# Fitting an antibody to a copper-binding helix bundle

The target is a four-helix bundle copper-binding protein from Bacillales. The site is a helical surface that mixes nonpolar side chains with polar and charged ones.

Target sequence: MDAQLNNMIKACFRCMEACNISFHACKKAEANLAGCMDLQRECADICNLAIQSMQRSSPFVGEICGLCAQICEACAIECKKHGYQHCRDCAQACDECVEIWRKVAVKMICK

Starting antibody Fv: VH: QVQLQESGPGLVKPSQTLSLTCSFSGFSPSDFLNHDGWIRQPSGKGLEWLAYINLLGYASYNPSLKSRLTISKDTSKNQVSLKITSVTAADTAVYFCARLNIFGLDYWGQGTLVTVSS VL: DIQMTQSTSSLSASVGDRVTITCRASQRVNNNVAWYQQKPGKAVKLLIYYASRLHSGVPSRFSGSGSGTDYTLTISSLQQEDFATYFCQQYSGSSSTFGQGTKLEIK

Structure prediction before any mutation:
Amino acid sequence: MDAQLNNMIKACFRCMEACNISFHACKKAEANLAGCMDLQRECADICNLAIQSMQRSSPFVGEICGLCAQICEACAIECKKHGYQHCRDCAQACDECVEIWRKVAVKMICK
Amino acid sequence: QVQLQESGPGLVKPSQTLSLTCSFSGFSPSDFLNHDGWIRQPSGKGLEWLAYINLLGYASYNPSLKSRLTISKDTSKNQVSLKITSVTAADTAVYFCARLNIFGLDYWGQGTLVTVSS
Amino acid sequence: DIQMTQSTSSLSASVGDRVTITCRASQRVNNNVAWYQQKPGKAVKLLIYYASRLHSGVPSRFSGSGSGTDYTLTISSLQQEDFATYFCQQYSGSSSTFGQGTKLEIK
């Protein structure tokens, strides 16, 4: 497995973990966090699919990881609206996932 | 190739809201991180990023201007719009729309001058 | 926020010279750096993306290099049409910051 793809897989795992932690914390807070919680769930689900797609060399890996990057970005934007530390941690993990994907995507297209 | 064209009022009075529209025509290959956005340039000064909006409609803003900016997208008209509230002379600039992808900002409009004056 | 600094605001050179323009980021930007050319009355033009990749249609005399916080644009043999202002840009995350610009003037 390519070292670039391994880095992306690790970033997706970290992002999925941060989203699940923040989702659970948001659920307990019972504040007006529904938008953030919806995106955290979407982000965790797409990260899991992206990991599996990379591991099995899916012919659709480009499209799946592209959507993953878009959802991670949306999740980061929404989570940054809130002051809770778990939201900030989630946003940071999502931003890192997008950044690593950009690096991988440049190498995939230019090769 | 995609072409971008800015449309704006030219002259705006202080305290009013500045509205700009970017119209897209032609074809651009999709990429994974495609964003549409706005950059401005005051006379004799550098480029200042204002906002991006992604394919899903989620926006990010320059933190120094965030409270006054709204970017929106109308996919049925292939348009992206920017509003800047409570304008002052400091908002006088050439306004560019552009498209960010993994290649940076590879598509730019020609720019439209907006002057804020009494 | 990430600041991009072009320490030289204006640079004079002759046709045929090798010109280097530098840009420093206030923190690491992971090669998400682009270089742009702006001429009066003309559209802004992308030259270099991802720190070192030449954009389609850009002459090969343009090159980019750097990593971490320090990035450079090099013109290996300056031509008359290269008189312009050059900007660096970081595009890490969902934001962007531009350098102040370097005006390249021909002696």
């Amino acid at each position: 497995m390519d070292a670039q793809l391994n880095n992306m897989i690790k970033a997706c795992f970290r992002c999925m973990e941060a989203c699940n932690i923040s989702f659970h914390a948001c659920k307990k807070a019972e504040a007006n966090l529904a938008g953030c919680m919806d995106l955290q769930r979407e982000c965790a689900d797409i990260c899991n699919l992206a990991i599996q797609s990379m591991q099995r060399s899916s012919p659709f890996v480009g499209e799946i990881c592209g959507l993953c990057a878009q959802i991670c970005e949306a999740c980061a934007i929404e989570c940054k609206k809130h002051g809770y530390q778990h939201c900030r941690d989630c946003a940071q993990a999502c931003d890192e996932c997008v950044e690593i994907w950009r690096k991988v995507a440049v190498k995939m297209i230019c090769k | 190739q995609v072409q971008l064209q800015e449309s704006g009022p030219g002259l705006v009075k202080p305290s009013q809201t500045l509205s700009l529209t970017c119209s897209f025509s032609g074809f651009s290959p999709s990429d994974f991180l495609n964003h549409d956005g706005w950059i401005r340039q005051p006379s004799g000064k550098g480029l200042e990023w204002l906002a991006y909006i992604n394919l899903l409609g989620y926006a990010s803003y320059n933190p120094s201007l965030k409270s006054r900016l709204t970017i929106s997208k109308d996919t049925s008209k292939n348009q992206v719009s920017l509003k800047i509230t409570s304008v002052t002379a400091a908002d006088t600039a050439v306004y560019f729309c552009a498209r960010l992808n993994i290649f940076g900002l590879d598509y730019w409009g020609q720019g439209t001058l907006v002057t804020v004056s009494s | 926020d990430i600041q991009m600094t072009q320490s030289t605001s204006s640079l004079s050179a002759s046709v045929g010279d090798r010109v280097t323009i530098t840009c420093r980021a206030s923190q690491r930007v992971n090669n998400n750096v682009a270089w742009y050319q702006q001429k009066p009355g003309k559209a802004v033009k992308l030259l270099i993306y991802y720190a070192s990749r030449l954009h389609s249609g850009v002459p090969s005399r343009f090159s980019g290099s750097g990593s971490g916080t320090d990035y450079t644009l090099t013109i290996s043999s300056l031509q008359q049409e290269d008189f312009a202002t050059y900007f660096c840009q970081q595009y890490s995350g969902s934001s962007s910051t531009f350098g102040q610009g370097t005006k390249l003037e021909i002696k």

Every structure and every effect on binding described here is computed, not measured. Antibody residues carry H: for the heavy chain or L: for the light chain and are numbered sequentially along each. Target residues have no prefix. Each variant is built on and compared with the reference, the best design so far.

## CDR-H2 and the light-chain loops

What happens when H:Y58D is combined with L:R53P?

Predicted affinity decreases sharply, so the starting design remains the reference. H:Tyr58 in CDR-H2 rests against Leu39 and Ala74, while L:Arg53 in CDR-L2 only grazes Val106. The variant cannot be placed reliably on the target. Aspartate may suit that nonpolar patch poorly, and proline may strain its loop, but their effects cannot be separated.

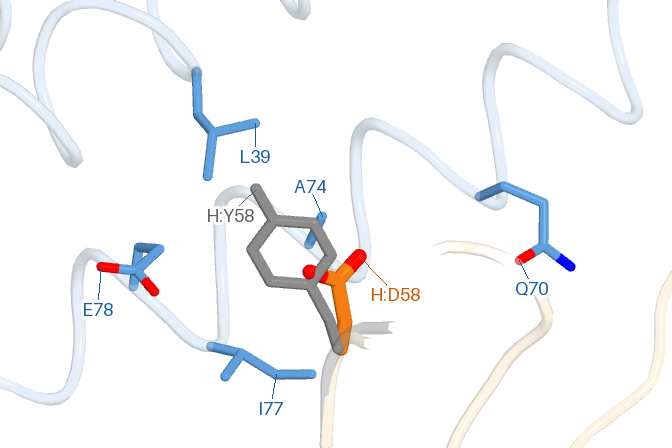
H:Y58D is laid onto the reference pose near Leu39 and Ala74, with the old side chain gray, the new one orange and target residues blue. In every panel, a dashed line is a polar contact in that particular model; only those that persist from model to model count as bonds in the text.

How does the design respond to H:L55F with L:S52D?

Predicted affinity increases, and this variant becomes the reference. The backbone at H:55 hydrogen-bonds to Gln70 with either leucine or phenylalanine, and neither serine nor aspartate at L:52, in CDR-L2, keeps a lasting contact with the target. The contacts do not explain the gain or show which mutation supplies it.

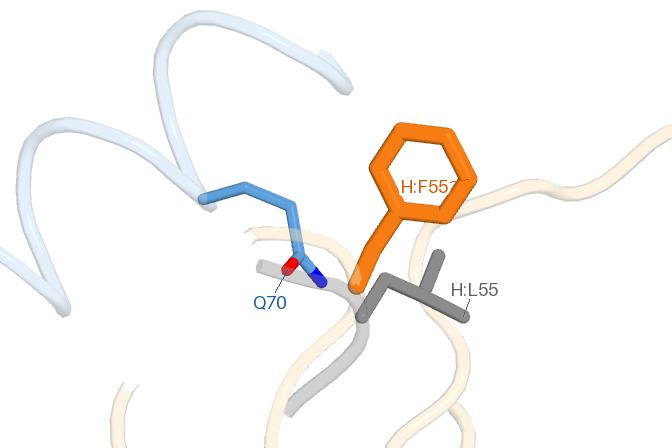
H:L55F is shown beside target Gln70.

What comes of pairing H:L56F with L:S94T?

The result is a large decrease in predicted affinity, and neither mutation is kept. In the reference, H:Leu56 in CDR-H2 lies against Gln70 and Ile71, and L:Ser94 in CDR-L3 meets Glu73. No dependable binding arrangement emerges for the variant. Both replacements add bulk, so crowding at either position is possible.

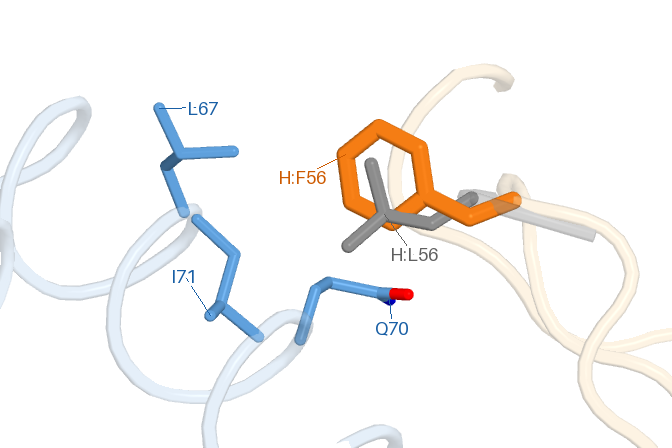
H:L56F appears with target Leu67, Gln70 and Ile71.

## Around Val106, Leu39, Glu63 and Glu99

What does L:R53W do by itself?

It decreases predicted affinity, and the reference stands. L:Arg53 now sits against Val106, and tryptophan keeps that contact while also reaching Cys110. Nearby, L:Tyr49 gains contact with Val106 as L:Tyr50 loses it. The large indole ring may therefore win its extra surface at the expense of a neighbor's fit.

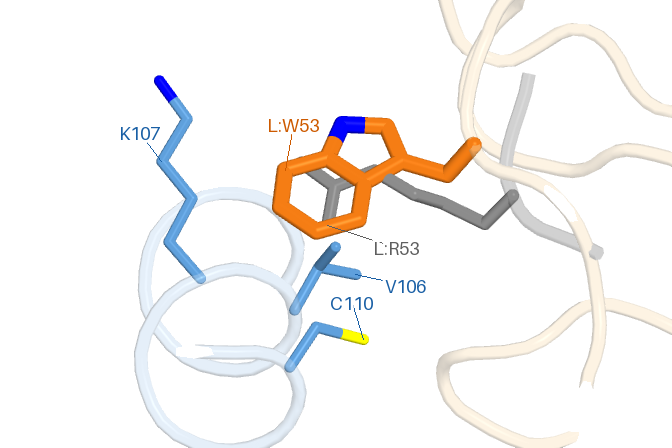
L:R53W is drawn near target Val106, Lys107 and Cys110.

How does H:Y58R fare alone?

Predicted affinity decreases steeply, so tyrosine stays. The ring that covers Leu39 and Ala74 is gone, and the variant's position on the target becomes uncertain. Here the loss belongs to H:58 alone. Arginine is long enough to reach the patch, but its flexible, charged side chain is probably a poor substitute for an aromatic face.

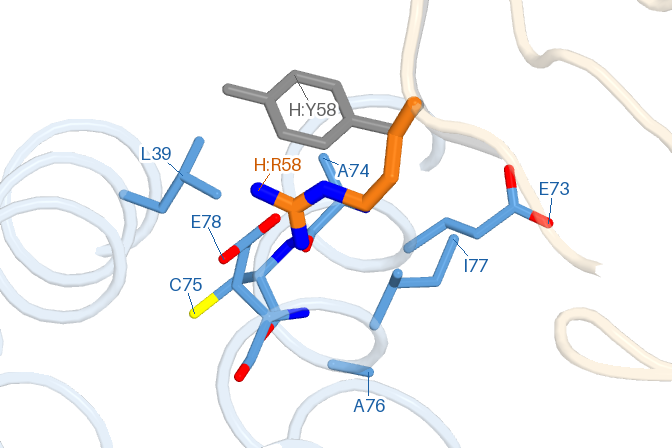
H:Y58R is overlaid on the reference pose near target Leu39, Ala74 and Glu78.

What follows from adding a hydroxyl through H:F32Y?

A decrease in predicted affinity follows, and the mutation is dropped. Either ring at this CDR-H1 position leans on Glu63. Elsewhere, H:Phe103 trades Ile109 for Cys110, and Glu99 loses its contact with L:Asn30 but gains a hydrogen bond to the L:Gly93 backbone. These distant changes suggest that the antibody settles differently, though the local contact offers no explanation.

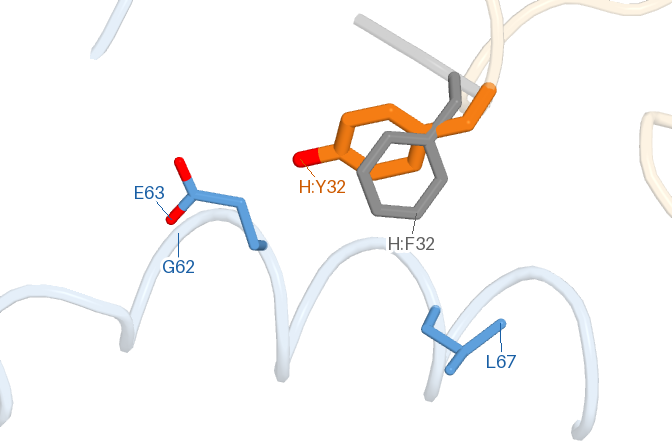
H:F32Y is shown with target Gly62, Glu63 and Leu67.

What if L:R53H and L:S92R are made together?

The pair increases predicted affinity, and both mutations enter the reference. L:His53 touches Cys110 as well as the Val106 that arginine reaches. In CDR-L3, L:Ser92 merely brushes Glu99 and Arg102, whereas L:Arg92 lies along Glu99 and forms a salt bridge with it. That charge pairing is a plausible contributor, especially since tryptophan at L:53 reaches the same residues as histidine without benefit, but neither mutation is tested alone.

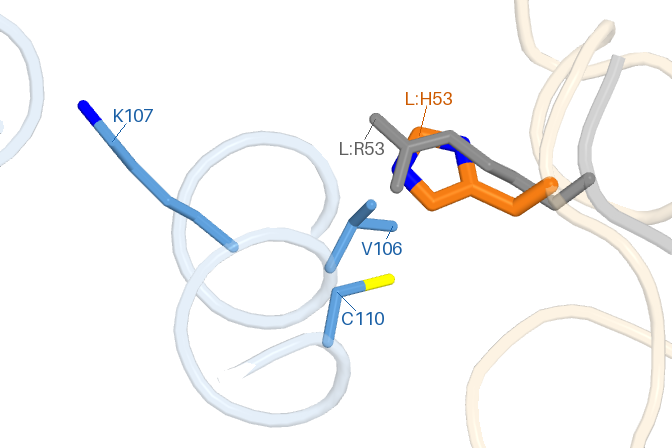
L:R53H appears beside target Val106, Lys107 and Cys110.

## CDR-L3 and the surface near Ile77

What is the effect of H:S60D plus L:Y91L?

Predicted affinity decreases, leaving the reference as it is. H:Ser60 in CDR-H2 has a faint contact with Ile77, which aspartate does not maintain. Leucine at L:91 preserves the backbone hydrogen bond to Arg102 but gives up tyrosine's packing against it. H:Phe32 also parts from Leu67, and H:Ile102 from Ile109. Aromatic rings pair well with arginine, so losing this one may matter, as may putting a charge near Ile77.

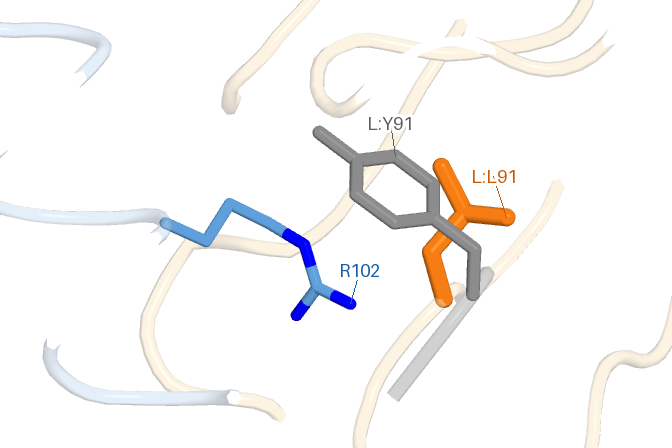
L:Y91L is drawn next to target Arg102.

What does L:S94T do on its own?

Predicted affinity is essentially unchanged, and serine is retained. L:Ser94 only skims Glu73 and Lys80 in this reference, while threonine, with its added methyl group, settles against Glu73 and Ile77. Closer contact brings no clear advantage here. This tolerance points to H:L56F as the likelier cause of the earlier paired loss, although the reference has changed since.

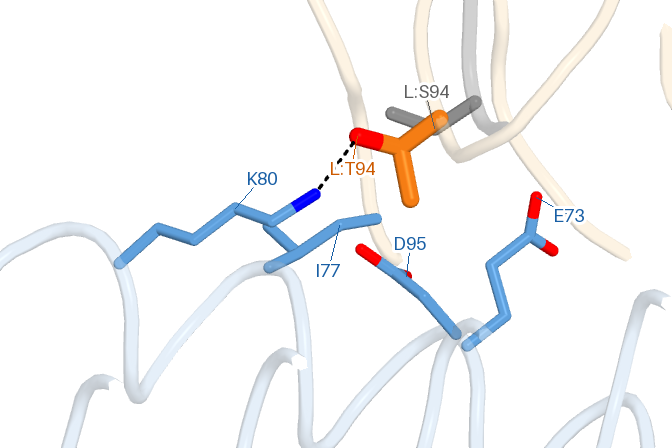
L:S94T is shown among target Glu73, Ile77, Lys80 and Asp95.

Where does combining H:Y58K with L:Y50Q lead?

It leads to a large decrease in predicted affinity, and both are discarded. H:Tyr58 covers Leu39, Ala74 and Glu78 in the reference, and L:Tyr50 in CDR-L2 lies across Lys103 and Val106. Without these rings, the modelled complex is too uncertain to interpret. Lysine might be expected to pair with Glu78, yet every variant with a charge at H:58 fares badly. The share due to L:Y50Q is unknown.

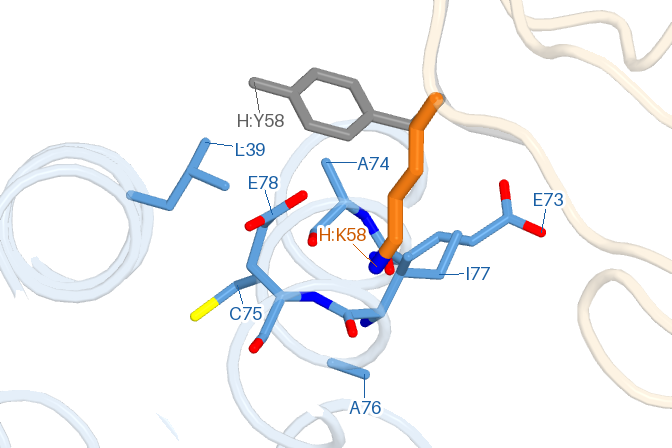
H:Y58K is superimposed on the reference pose near target Leu39, Ala74 and Glu78.

## The heavy-chain loops along the Gln70 helix

How does H:N54H change the picture?

Predicted affinity decreases greatly, so asparagine remains. H:Asn54 in CDR-H2 nestles against Gln70 and hydrogen-bonds to its backbone, its side chain and Glu73. Histidine keeps only the backbone bond, and presses against Glu73 and Ala74. H:Tyr52 and H:Ser60 gain contact with Ile77, and H:Phe55 with Gln70, but CDR-H1 loses contacts with Gly66 and Leu67, and H:Leu56 leaves Gln70. The compact amide seems to provide a bonding geometry that the ring cannot copy.

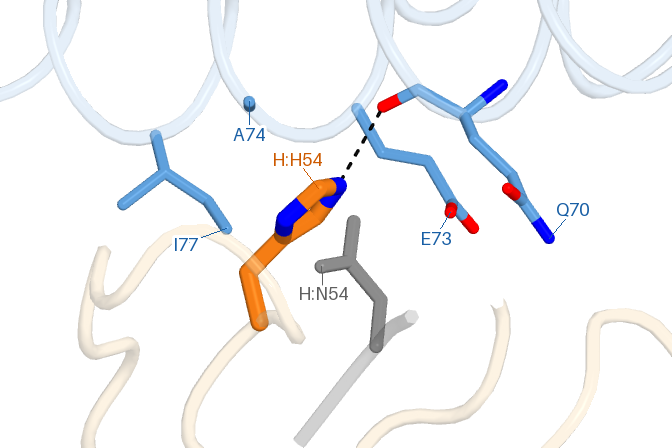
H:N54H appears with target Gln70, Glu73, Ala74 and Ile77.

What about H:H35N together with L:Y49F?

Predicted affinity increases, and both are carried forward. H:His35 in CDR-H1 touches and hydrogen-bonds to Glu73, whereas asparagine bonds to Gln70. In the framework, L:Tyr49 scarcely reaches Val106 and Cys110, while phenylalanine rests on Cys110. H:Leu33 takes over Leu67 from H:Phe32, H:Phe55 closes on Gln70, and L:Asn32 meets Arg102. An amide partner for glutamine and a less polar ring beside cysteine could each help, so the credit stays with the pair.

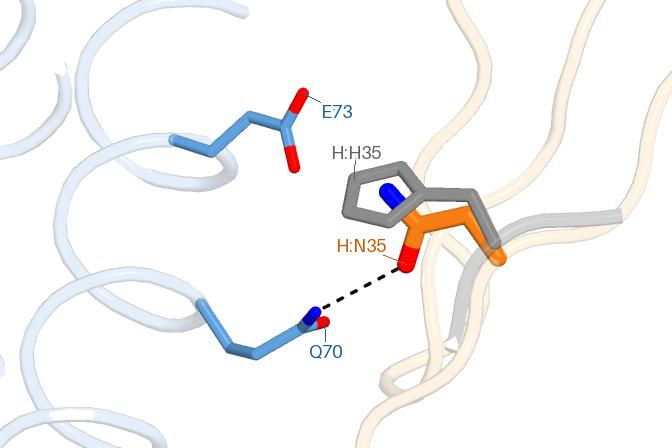
H:H35N is drawn beside target Gln70 and Glu73.

How do H:L56K and H:F103M perform together?

They decrease predicted affinity sharply and are not adopted. H:Leu56 contacts Gln70 and Ile71, and H:Phe103 in CDR-H3 covers Ala105, Val106 and Ile109, but neither replacement stays in touch with the target. Gln70 also loses its hydrogen bonds with H:Asn35 and H:Asn54. New bonds from H:Asn35 to Glu73 and the L:Gly93 backbone to Arg102, plus L:Ser94 meeting Ile77, apparently cannot offset the losses. Either mutation could be responsible.

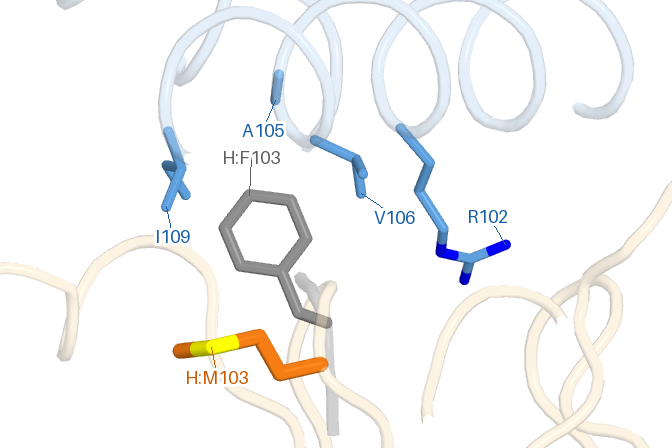
H:F103M is shown near target Arg102, Ala105, Val106 and Ile109.

What does the single mutation H:L56D bring?

It brings a steep decrease in predicted affinity, and leucine is kept. With leucine's fit against Gln70 and Ile71 removed, the variant finds no reliable placement. Burying a carboxylate beside isoleucine is probably costly. Taken with the phenylalanine and lysine variants, this suggests that both shape and nonpolar character matter here.

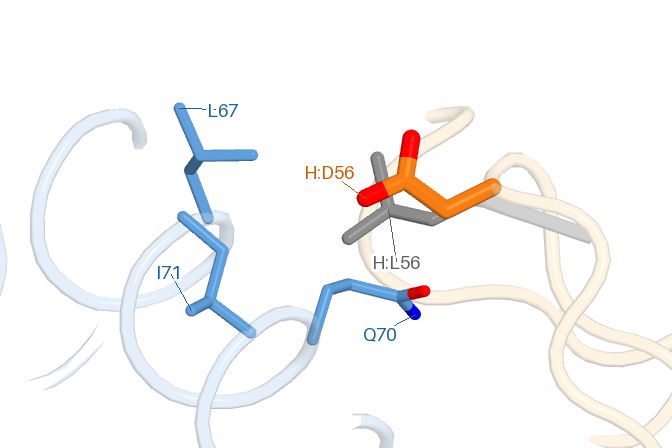
H:L56D is laid onto the reference pose beside target Leu67, Gln70 and Ile71.

What results from H:S60T?

Predicted affinity increases, making this variant the reference. H:Ser60 has no persistent target contact at this stage, whereas threonine rests against Ile77, plausibly through its extra methyl group. Hydrogen bonds also appear from H:Asn35 and L:Ser94 to Glu73 and from the L:Gly93 backbone to Arg102, although L:Asn32 stops packing against Arg102.

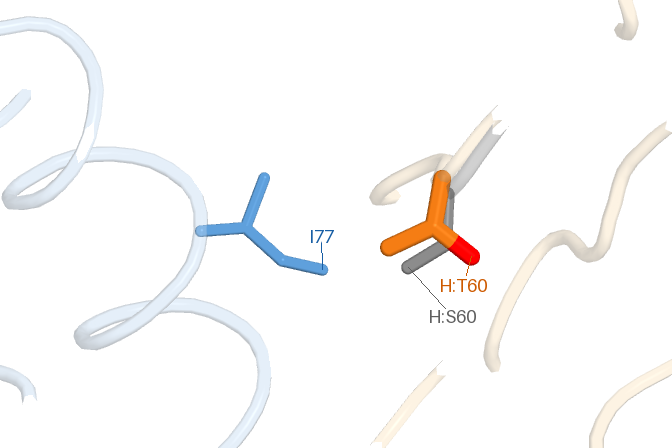
H:S60T appears next to target Ile77.

## The whole interface

The best design overall carries H:H35N, H:L55F, H:S60T, L:Y49F, L:S52D, L:R53H and L:S92R. Its predicted affinity is far higher than that of the starting design, and its interface is modelled with confidence.

Final sequence: VH: QVQLQESGPGLVKPSQTLSLTCSFSGFSPSDFLNNDGWIRQPSGKGLEWLAYINFLGYATYNPSLKSRLTISKDTSKNQVSLKITSVTAADTAVYFCARLNIFGLDYWGQGTLVTVSS VL: DIQMTQSTSSLSASVGDRVTITCRASQRVNNNVAWYQQKPGKAVKLLIFYADHLHSGVPSRFSGSGSGTDYTLTISSLQQEDFATYFCQQYRGSSSTFGQGTKLEIK

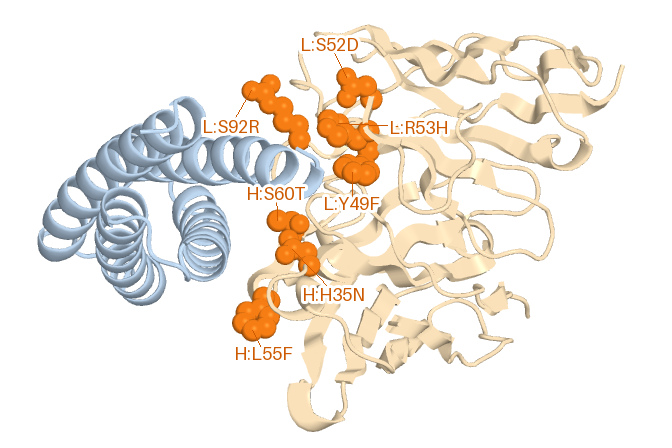
The final complex shows the target in pale blue and the antibody in pale orange, with side chains that differ from the start as orange spheres.

What does this target want from a binder?

The predictions favor compact amides at H:54 and probably H:35, hydrogen-bonded to Gln70 and Glu73. Around them they favor closely fitting, uncharged side chains: H:Leu56 on Ile71, the H:Tyr58 ring over Leu39 and Ala74, and H:Thr60 on Ile77.

On the nonpolar stretch formed by Ala105, Val106, Ile109 and Cys110, the favored design places H:Ile102, H:Phe103 and the rings of L:Phe49, L:Tyr50 and L:His53. It meets Arg102 with aromatic L:Tyr91, and Glu99 with positively charged L:Arg92. These preferences are less certain, since they rest on modelled contacts and paired mutations.

The predictions argue against charge at H:56 or H:58, histidine at H:54, tyrosine at H:32, tryptophan at L:53 and probably phenylalanine at H:56. They also suggest checking each added contact for what it costs the neighboring packing and hydrogen bonds.